User: A histidine sits on a strand of bacterial elongation factor Ts, near a helix bearing a leucine and two alanines. That surface is the target site for a 65-residue minibinder.

Target sequence: MKISLEDIKKLRELSGAGMTDAKQALVEAAGDFDKALQAMKKKGLSKAAKRAEREARAGLVATYTHDGRIGVVVEVNCETGFVAKTDEFKDLVKDLSLQIAASDPADTKELLAQEFIKDQAKTVGDVVNESIAKLGENIVVRRFERLELGDTE

Starting binder: SYKERVEEAIEEYEGVKKILKAALEKAKRYGLNDKATKRKIKHLRIALSIADQEVKKWMAKLLAQ

Folding the sequences together gives this model.
């Protein structure tokens, strides 16, 4: 059983972790790539959970309307105005507003559990956690409202 | 650039279209007509309409440049 550099690099790309963490995960999984990937995703969630304790009051309130028939307003928080101004954060907020418009989640819990429309291999929560890892700040979908013209239920 | 935005929007549109087509084919092949399947197809049609609008938006910006 050998741990290849290519497996380590691929694991880094899929998990967002550093080289040392990716190598260690493969060692602990005895070279089993899928087992290592699952362990690293679990570790990534633990890091996101620790950051979730930090206050996030900066961010963006965004709106989206579709053909005058669907309207969304969403508040997404981060920790600083610097991150709030980045293209990556703005793109995340737009992706979330479009997801809400298309998929009509009942609340943030349902939103985060949904398959992400752009990449059904990921949940919306996975996308938020990846952004937390990349940007180094806690990010929270704080609240949203969705209206659809003529909807009774 | 606006050209890159147009290319990205087209790629997203084609991706959503492919997913919707696969969902419709699966529903037809297996006779699926339950509420969850109908809701998924409805949401995919909305997503496709949204993606179509993004293509048109960026194309208009590119052409006005």
């Amino acid at each position: 059983m050998k741990i290849s550099l290519e497996d380590i690099k691929k694991l880094r790309e899929l998990s967002g972790a550093g080289m040392t963490d990716a190598k260690q995960a493969l060692v602990e999984a005895a070279g089993d790539f899928d087992k290592a990937l699952q362990a690293m995703k679990k570790k990534g969630l633990s890091k996101a959970a620790k950051r979730a304790e930090r206050e996030a009051r900066a961010g963006l309130v965004a709106t989206y309307t579709h053909d005058g028939r669907i309207g969304v307003v969403v508040e997404v928080n981060c920790e600083t105005g610097f991150v709030a101004k980045t293209d990556e954060f703005k793109d995340l907020v737009k992706d979330l507003s479009l997801q809400i418009a298309a998929s009509d989640p009942a609340d943030t819990k349902e939103l985060l559990a949904q398959e992400f429309i752009k990449d059904q291999a990921k949940t919306v929560g996975d996308v938020v956690n990846e952004s937390i890892a990349k940007l180094g700040e806690n990010i929270v979908v704080r609240r949203f409202e969705r209206l659809e013209l003529g909807d009774t239920e | 650039s606006y050209k890159e935005r147009v290319e990205e929007a087209i790629e997203e549109y084609e991706g959503v279209k492919k997913i919707l087509k696969a969902a419709l084919e699966k529903a037809k092949r297996y006779g699926l007509n339950d509420k969850a399947t109908k809701r998924k197809i409805k949401h995919l049609r909305i997503a496709l309409s949204i993606a179509d609008q993004e293509v048109k938006k960026w194309m208009a910006k590119l052409l006005a440049q």

How should I read your answers about changes to this binder?

Expert: Every structure and binding outcome here is computed, and none is measured. Each variant is built on, and compared with, the best design so far, called the baseline.

User: Should Glu12Thr, in the binder's first helix, bind worse than the start, where Glu12 has no reliable contacts because the binder cannot be placed confidently?

Expert: No, it is predicted to bind far better, and becomes the baseline. Thr12 rests against Ile117 and Lys118 in a target loop. A short, uncharged side chain probably lets the helix settle there.

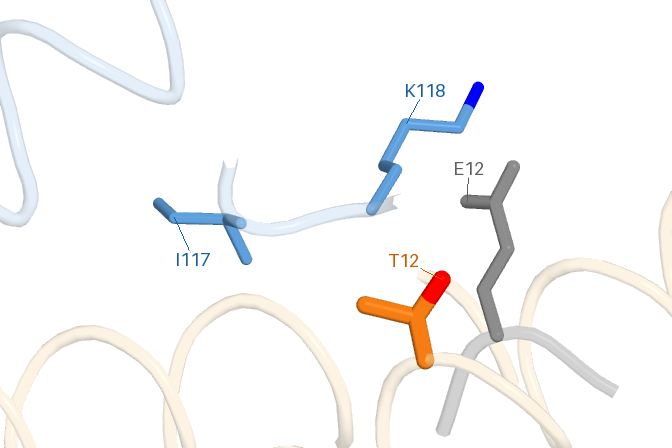
Glu12Thr beside target Ile117 and Lys118, with the old side chain gray, the new one orange and target residues blue. Only one of the repeated predictions is pictured each time, with dashes for its possible hydrogen bonds; the text follows the consensus of the predictions, so the two can differ.

User: In the second helix, Glu54 forms a salt bridge with target Lys94 and leans on Leu98. True or false: Glu54Ala changes binding very little.

Expert: False; predicted binding deteriorates sharply, so Glu54 stays. Ala54 makes no lasting contact, and binder Thr12 loses target Lys118. Alanine seems too short, though this variant cannot separate lost packing from lost charge.

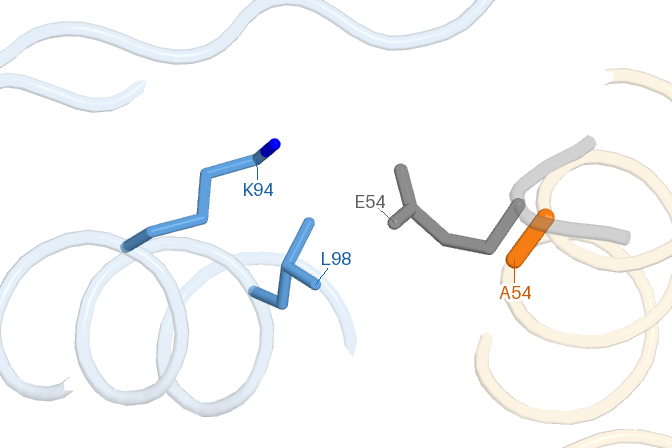
Glu54Ala with target Lys94 and Leu98.

User: Binder Glu8 pairs with target Lys118, Ile19 lies against target Gln120, and Ala47 grazes target Ala102 and Ile117. How would you categorise Glu8Asp, Ile19Leu and Ala47Glu together?

Expert: Strongly affinity-reducing in the prediction, with no dependable pose, so none is kept. Forcing a charged glutamate against two nonpolar residues is a plausible cause, but no change is isolated.

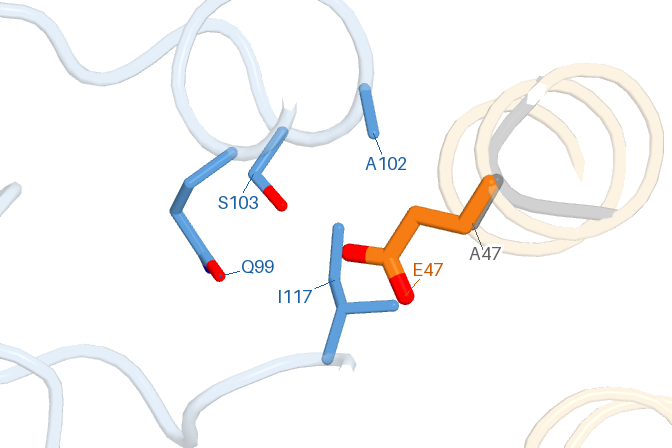
Ala47Glu laid onto the earlier pose, near target Ala102, Ser103 and Ile117.

User: Binder His43 hydrogen-bonds to the target's Ser103 backbone, Ile50 nestles among target Tyr64, His66, Leu98, Ala101 and Ala102, and Gln53 hydrogen-bonds to target His66 and Asp67. Is binding gained or reduced with His43Tyr, Ile50Thr and Gln53Thr?

Expert: Greatly reduced, the model predicts, and the baseline stands. The binder no longer docks convincingly. Threonine may underfill the hydrophobic patch at 50 or fall short at 53, and tyrosine may fit poorly at 43.

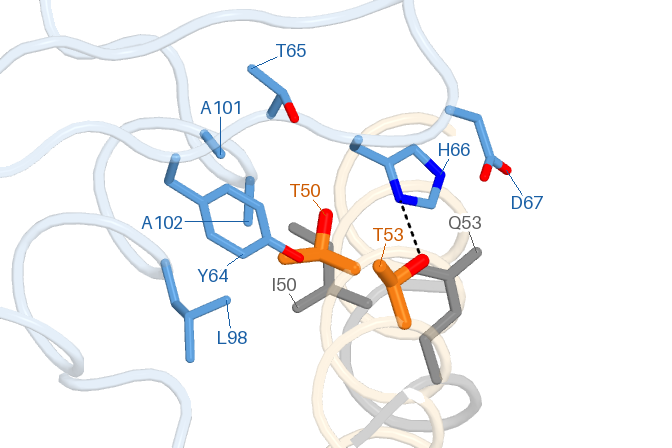
Ile50Thr and Gln53Thr with target Tyr64, His66, Asp67 and Leu98.

User: What's the binding outcome of Ile19Arg, where the first helix touches target Gln120?

Expert: A predicted improvement, and the new baseline. Arg19 still meets Gln120, and adds a salt bridge to target Glu115 and a hydrogen bond to the Ile117 backbone. Its long reach and positive, hydrogen-donating tip appear to suit this loop.

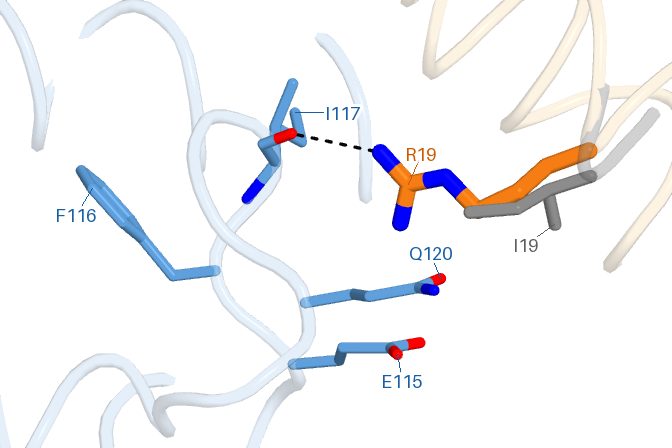
Ile19Arg with target Glu115, Ile117 and Gln120.

User: Should Gln53Asn bind worse, given that it shortens the side chain bonded to target His66 and Asp67?

Expert: No, it is expected to bind about the same, and Gln53 stays. Asn53 keeps both hydrogen bonds and the packing against His66, suggesting that the amide matters more than its exact reach.

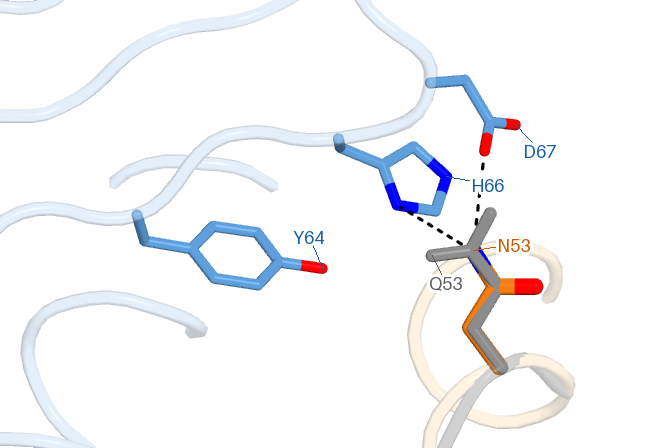
Gln53Asn with target Tyr64, His66 and Asp67.

User: One helical turn away, binder Ser49 also hydrogen-bonds to target His66. True or false: Ser49Asn makes little difference.

Expert: False; modelled binding deteriorates, so serine remains. Asn49 touches His66 without the hydrogen bond. The small hydroxyl is probably better placed to meet the ring.

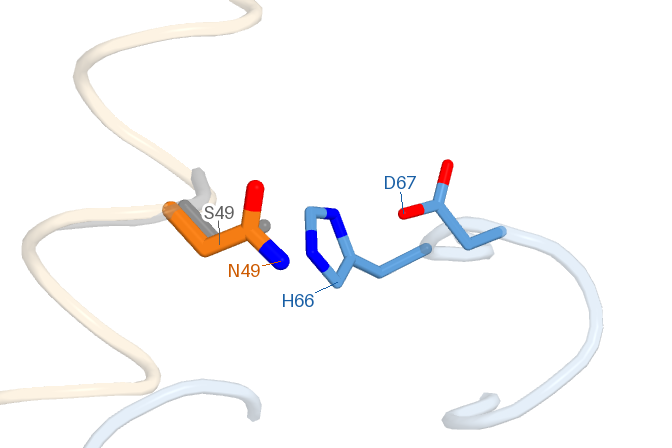
Ser49Asn with target His66 and Asp67.

User: Categorise Glu8Ala, which replaces a first-helix residue that lies against target Lys118 and pairs with its charge.

Expert: Affinity-neutral by prediction, and not adopted. Ala8 has no stable contact. The salt bridge may be worth little, as is common when water competes for both charges.

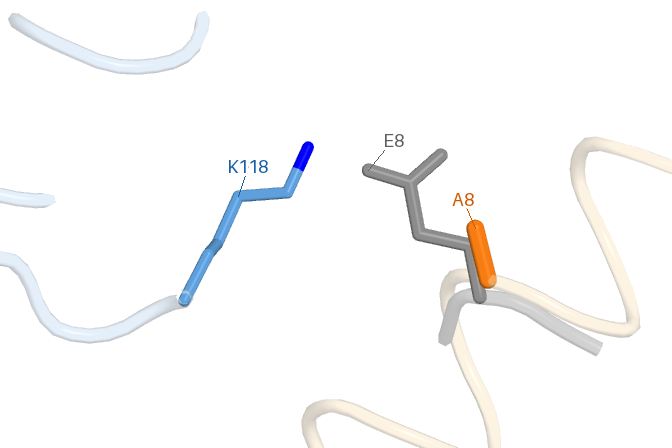
Glu8Ala with target Lys118.

User: In the second helix, Arg39 bonds to the target's Asp104 backbone and pairs with Glu110. Is binding gained or reduced with Arg39Ser?

Expert: Neither; computed binding is essentially unchanged, and Arg39 stays. Ser39 loses both interactions, so they appear dispensable, for reasons the contacts don't reveal.

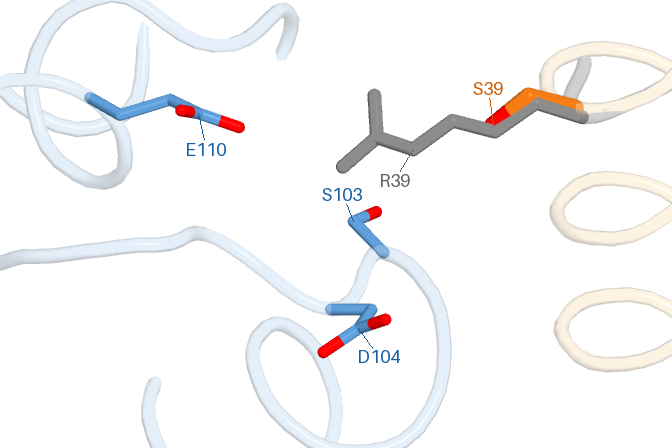
Arg39Ser with target Asp104 and Glu110.

User: Binder Arg19 holds the target loop around Ile117, Lys42 pairs with target Glu148, and His43 sits against target Ala102, Ser103 and Asp104. What's the outcome of Arg19Lys, Lys42Tyr and His43Arg?

Expert: A large predicted reduction, so all are dropped. Lys19 keeps target Glu115 and Gln120, Tyr42 hydrogen-bonds to Glu148, and Arg43 pairs with Asp104. Binder Thr12 and Val16 even gain contact with target Ile117. However, positions 19, 39 and 43 lose their bonds to the target backbone, while binder Ile46 and Ile50 lose Ala102 and Leu98 respectively. The new contacts seemingly cannot offset a poorer fit.

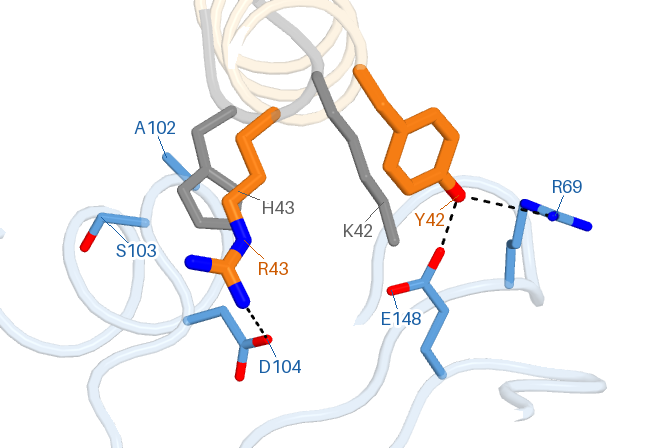
His43Arg and Lys42Tyr with target Ser103, Asp104 and Glu148.

User: Binder Arg5 pairs with target Asp91, Asp52 has no regular partner, and Glu54 meets target Lys94 and Leu98. Should Arg5Lys, Asp52Lys and Glu54Gln together bind worse?

Expert: No, they are predicted to bind better, and all three enter the baseline. Lys5 keeps the Asp91 salt bridge, Lys52 stays unengaged, and Gln54 retains Leu98 without the Lys94 bridge. That hints that alanine's problem at 54 is lost packing. The contacts don't explain the gain, though a more positive binder may suit this site's many acidic residues.

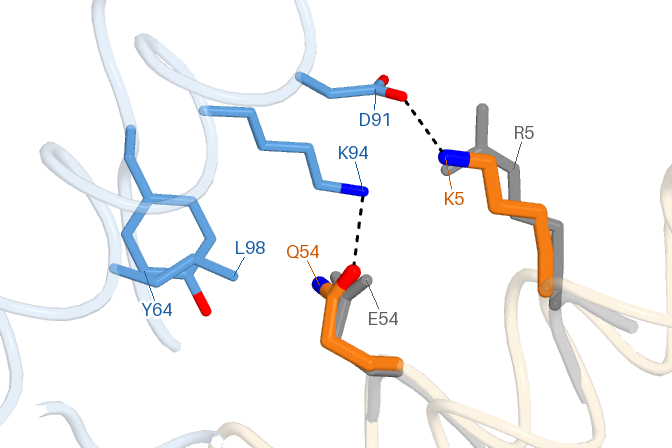
Glu54Gln and Arg5Lys with target Asp91, Lys94 and Leu98.

User: Glu4, early in the first helix, has no consistent target contact. True or false: Glu4Ala changes binding very little.

Expert: True, according to the prediction, and the baseline is unchanged. Ala4 finds no partner either, as expected outside the interface.

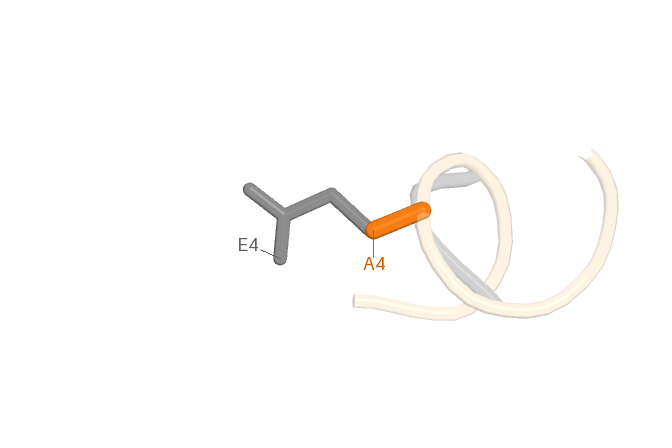
Glu4Ala, with no target residue close enough to draw.

User: Categorise Arg19Ile, Arg39Lys and Lys42Ala. On the target, position 19 currently contacts Ile117 and Gln120, position 39 Asp104 and Glu110, and position 42 Glu148.

Expert: Predicted to be strongly affinity-reducing, and discarded. Ile19 keeps only Gln120, while Lys39 and Ala42 disengage. The earlier single changes point more toward position 19 than 39, but the share belonging to 42 is unknown.

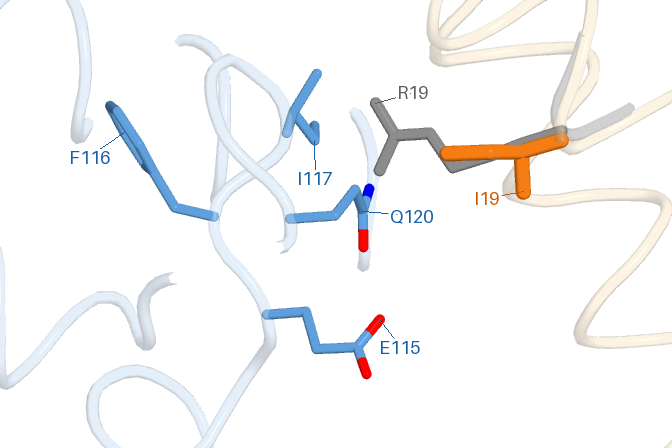
Arg19Ile with target Glu115, Ile117 and Gln120.

User: Is binding gained or reduced with Lys5Gln, Arg19Gln and Ser49Leu? The present residues bond to target Asp91, the Ile117 backbone and His66, respectively.

Expert: Much reduced in the model, so the baseline holds. Gln5 loses Asp91, Gln19 hydrogen-bonds to target Gln120 instead of the backbone, and Leu49 only brushes His66. Any of these lost polar interactions could contribute.

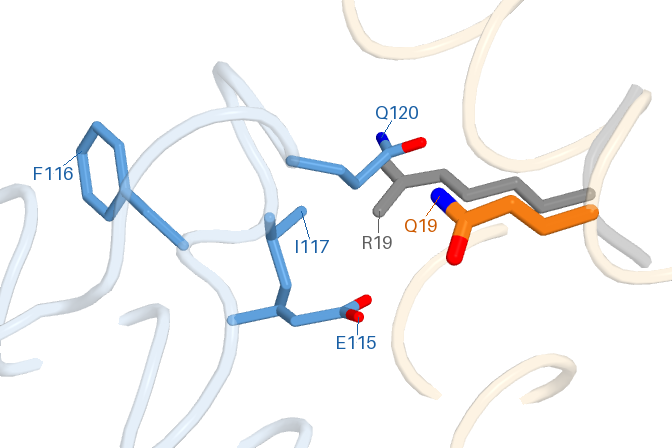
Arg19Gln with target Ile117 and Gln120.

User: What's the outcome of Ala47Tyr, where the second helix lightly touches target Ala102 and Ile117?

Expert: A large reduction in predicted binding, so alanine stays. Tyr47 presses against both residues and binder Arg19 gains a hydrogen bond to target Gln120, but Thr12 loses target Lys118. The ring probably props the surfaces apart.

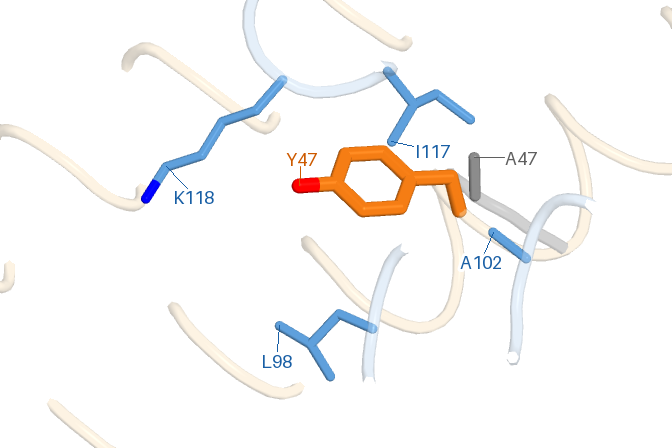
Ala47Tyr with target Ala102, Ile117 and Lys118.

User: Its neighbour Ile46 rests on target Ile70 and Ala102. Should Ile46Trp bind worse than the baseline?

Expert: Yes, far worse by prediction, and Ile46 is retained. No reliable pose emerges. Tryptophan is also hydrophobic, but its broad, rigid ring is likely too large for this space.

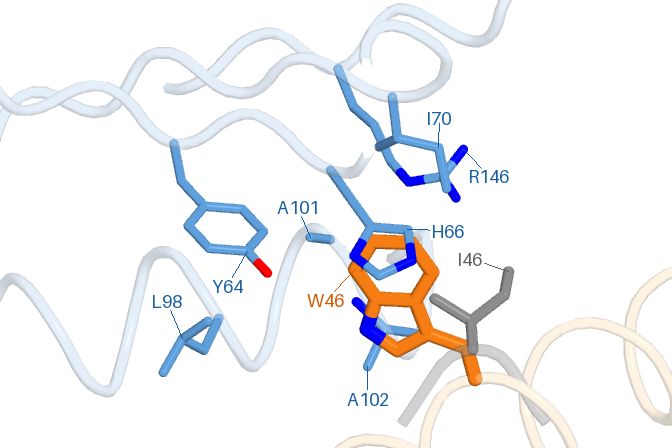
Ile46Trp with target His66, Ile70, Ala102 and Arg146.

User: Binder Lys5 pairs with target Asp91, Thr12 touches target Lys118, and Lys52 has no partner. True or false: Lys5Arg, Thr12Phe and Lys52Asp together change little.

Expert: False; computed binding deteriorates greatly, and none carries forward. Arg5 and Asp52 make no lasting contact. Phe12 and binder Tyr13 lie against Lys118, which loses its bridge to binder Glu8. Arg19 leaves target Ile117 and Gln120 for the Lys118 backbone, and Gln53 gains a bond to target Tyr64. Phenylalanine may displace the first helix, but the two reversions could also matter.

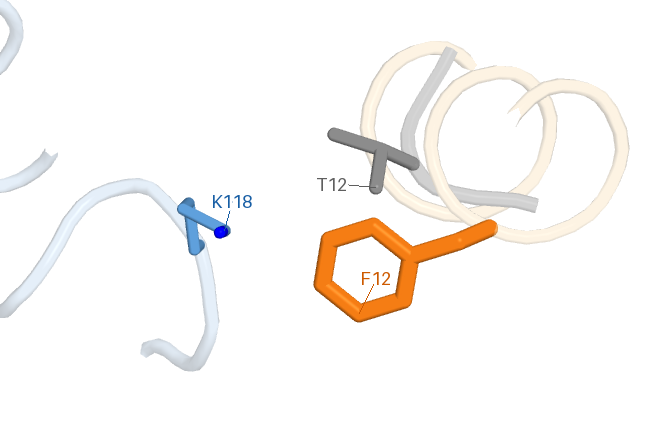
Thr12Phe beside target Lys118, with the old binder laid onto the new pose.

User: Categorise Ala47Val, a more modest enlargement of the alanine that skims target Ala102 and Ile117.

Expert: Strongly affinity-reducing in the model, and not kept. Val47 contacts both more fully, but binder Thr12 loses target Lys118, and Arg19 and His43 lose their bonds to the target backbone. Even a little extra bulk here seems to unseat both helices.

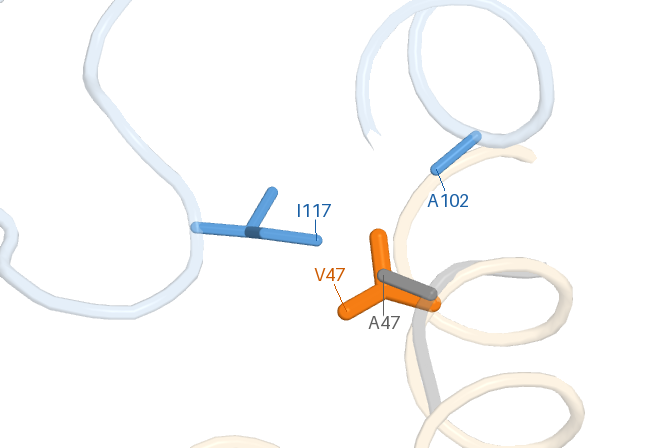
Ala47Val with target Ala102 and Ile117.

User: Binder His43 meets target Ser103 and Asp104, Ile46 covers target Ile70 and Ala102, and Gln54 touches target Leu98. Is binding gained or reduced with His43Asn, Ile46Lys and Gln54Arg?

Expert: Predicted binding is heavily reduced, with no trustworthy placement, so the baseline remains. Lys46 would put a charge on a nonpolar patch, and Arg54 might repel target Lys94, but neither effect is separated from losing His43.

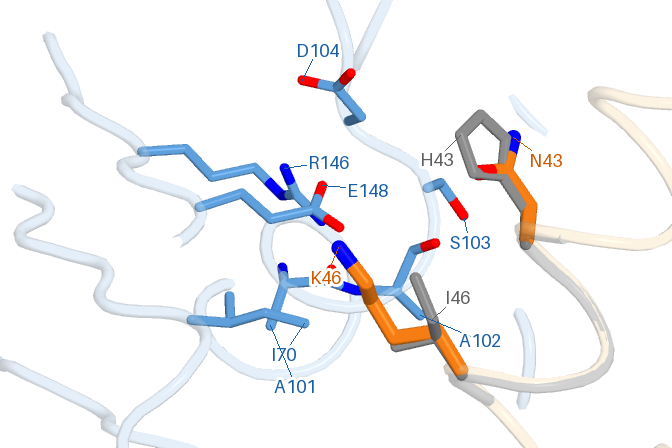
His43Asn and Ile46Lys laid onto the earlier pose, near target Ile70, Ala102, Ser103 and Asp104.

User: Which design comes out best overall?

Expert: The one carrying Arg5Lys, Glu12Thr, Ile19Arg, Asp52Lys and Glu54Gln. It is predicted to bind far better than the start, with a confidently modelled interface.

Its sequence: SYKEKVEEAIETYEGVKKRLKAALEKAKRYGLNDKATKRKIKHLRIALSIAKQQVKKWMAKLLAQ

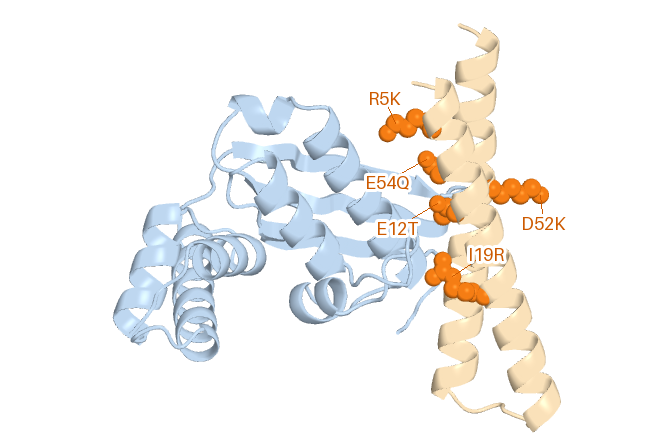
The final complex, with the target pale blue, the binder pale orange and side chains that differ from the start as orange spheres.

User: What does this target want from a binder?

Expert: The predictions favor a second helix with medium-sized hydrophobic residues at its centre: Ile46 against target Ile70 and Ala102, and Ile50 among target Tyr64, His66, Leu98, Ala101 and Ala102. Beside them, they favor alanine at 47, and serine at 49 and an amide at 53 to hydrogen-bond with target His66. Position 54 seems to need enough length to reach target Leu98, but no negative charge. His43 bonds to the target's Ser103 backbone and Lys42 pairs with target Glu148, although these two, like Ile50, are never changed alone.

On the first helix, the predictions favor a small, neutral threonine at 12 against target Lys118, and arginine at 19 reaching the target's Ile117 backbone. Lys5, Lys52 and Gln54 are supported only as a group, and the salt bridges from binder positions 8 and 39 each look optional.

They argue against enlarging 47, placing a large ring at 46, or shortening 54 to alanine. Less certainly, they also disfavor charge in the hydrophobic centre and bulk at 12. Added contacts appear to be a poor trade when they cost the binder its hydrogen bonds to the target's backbone.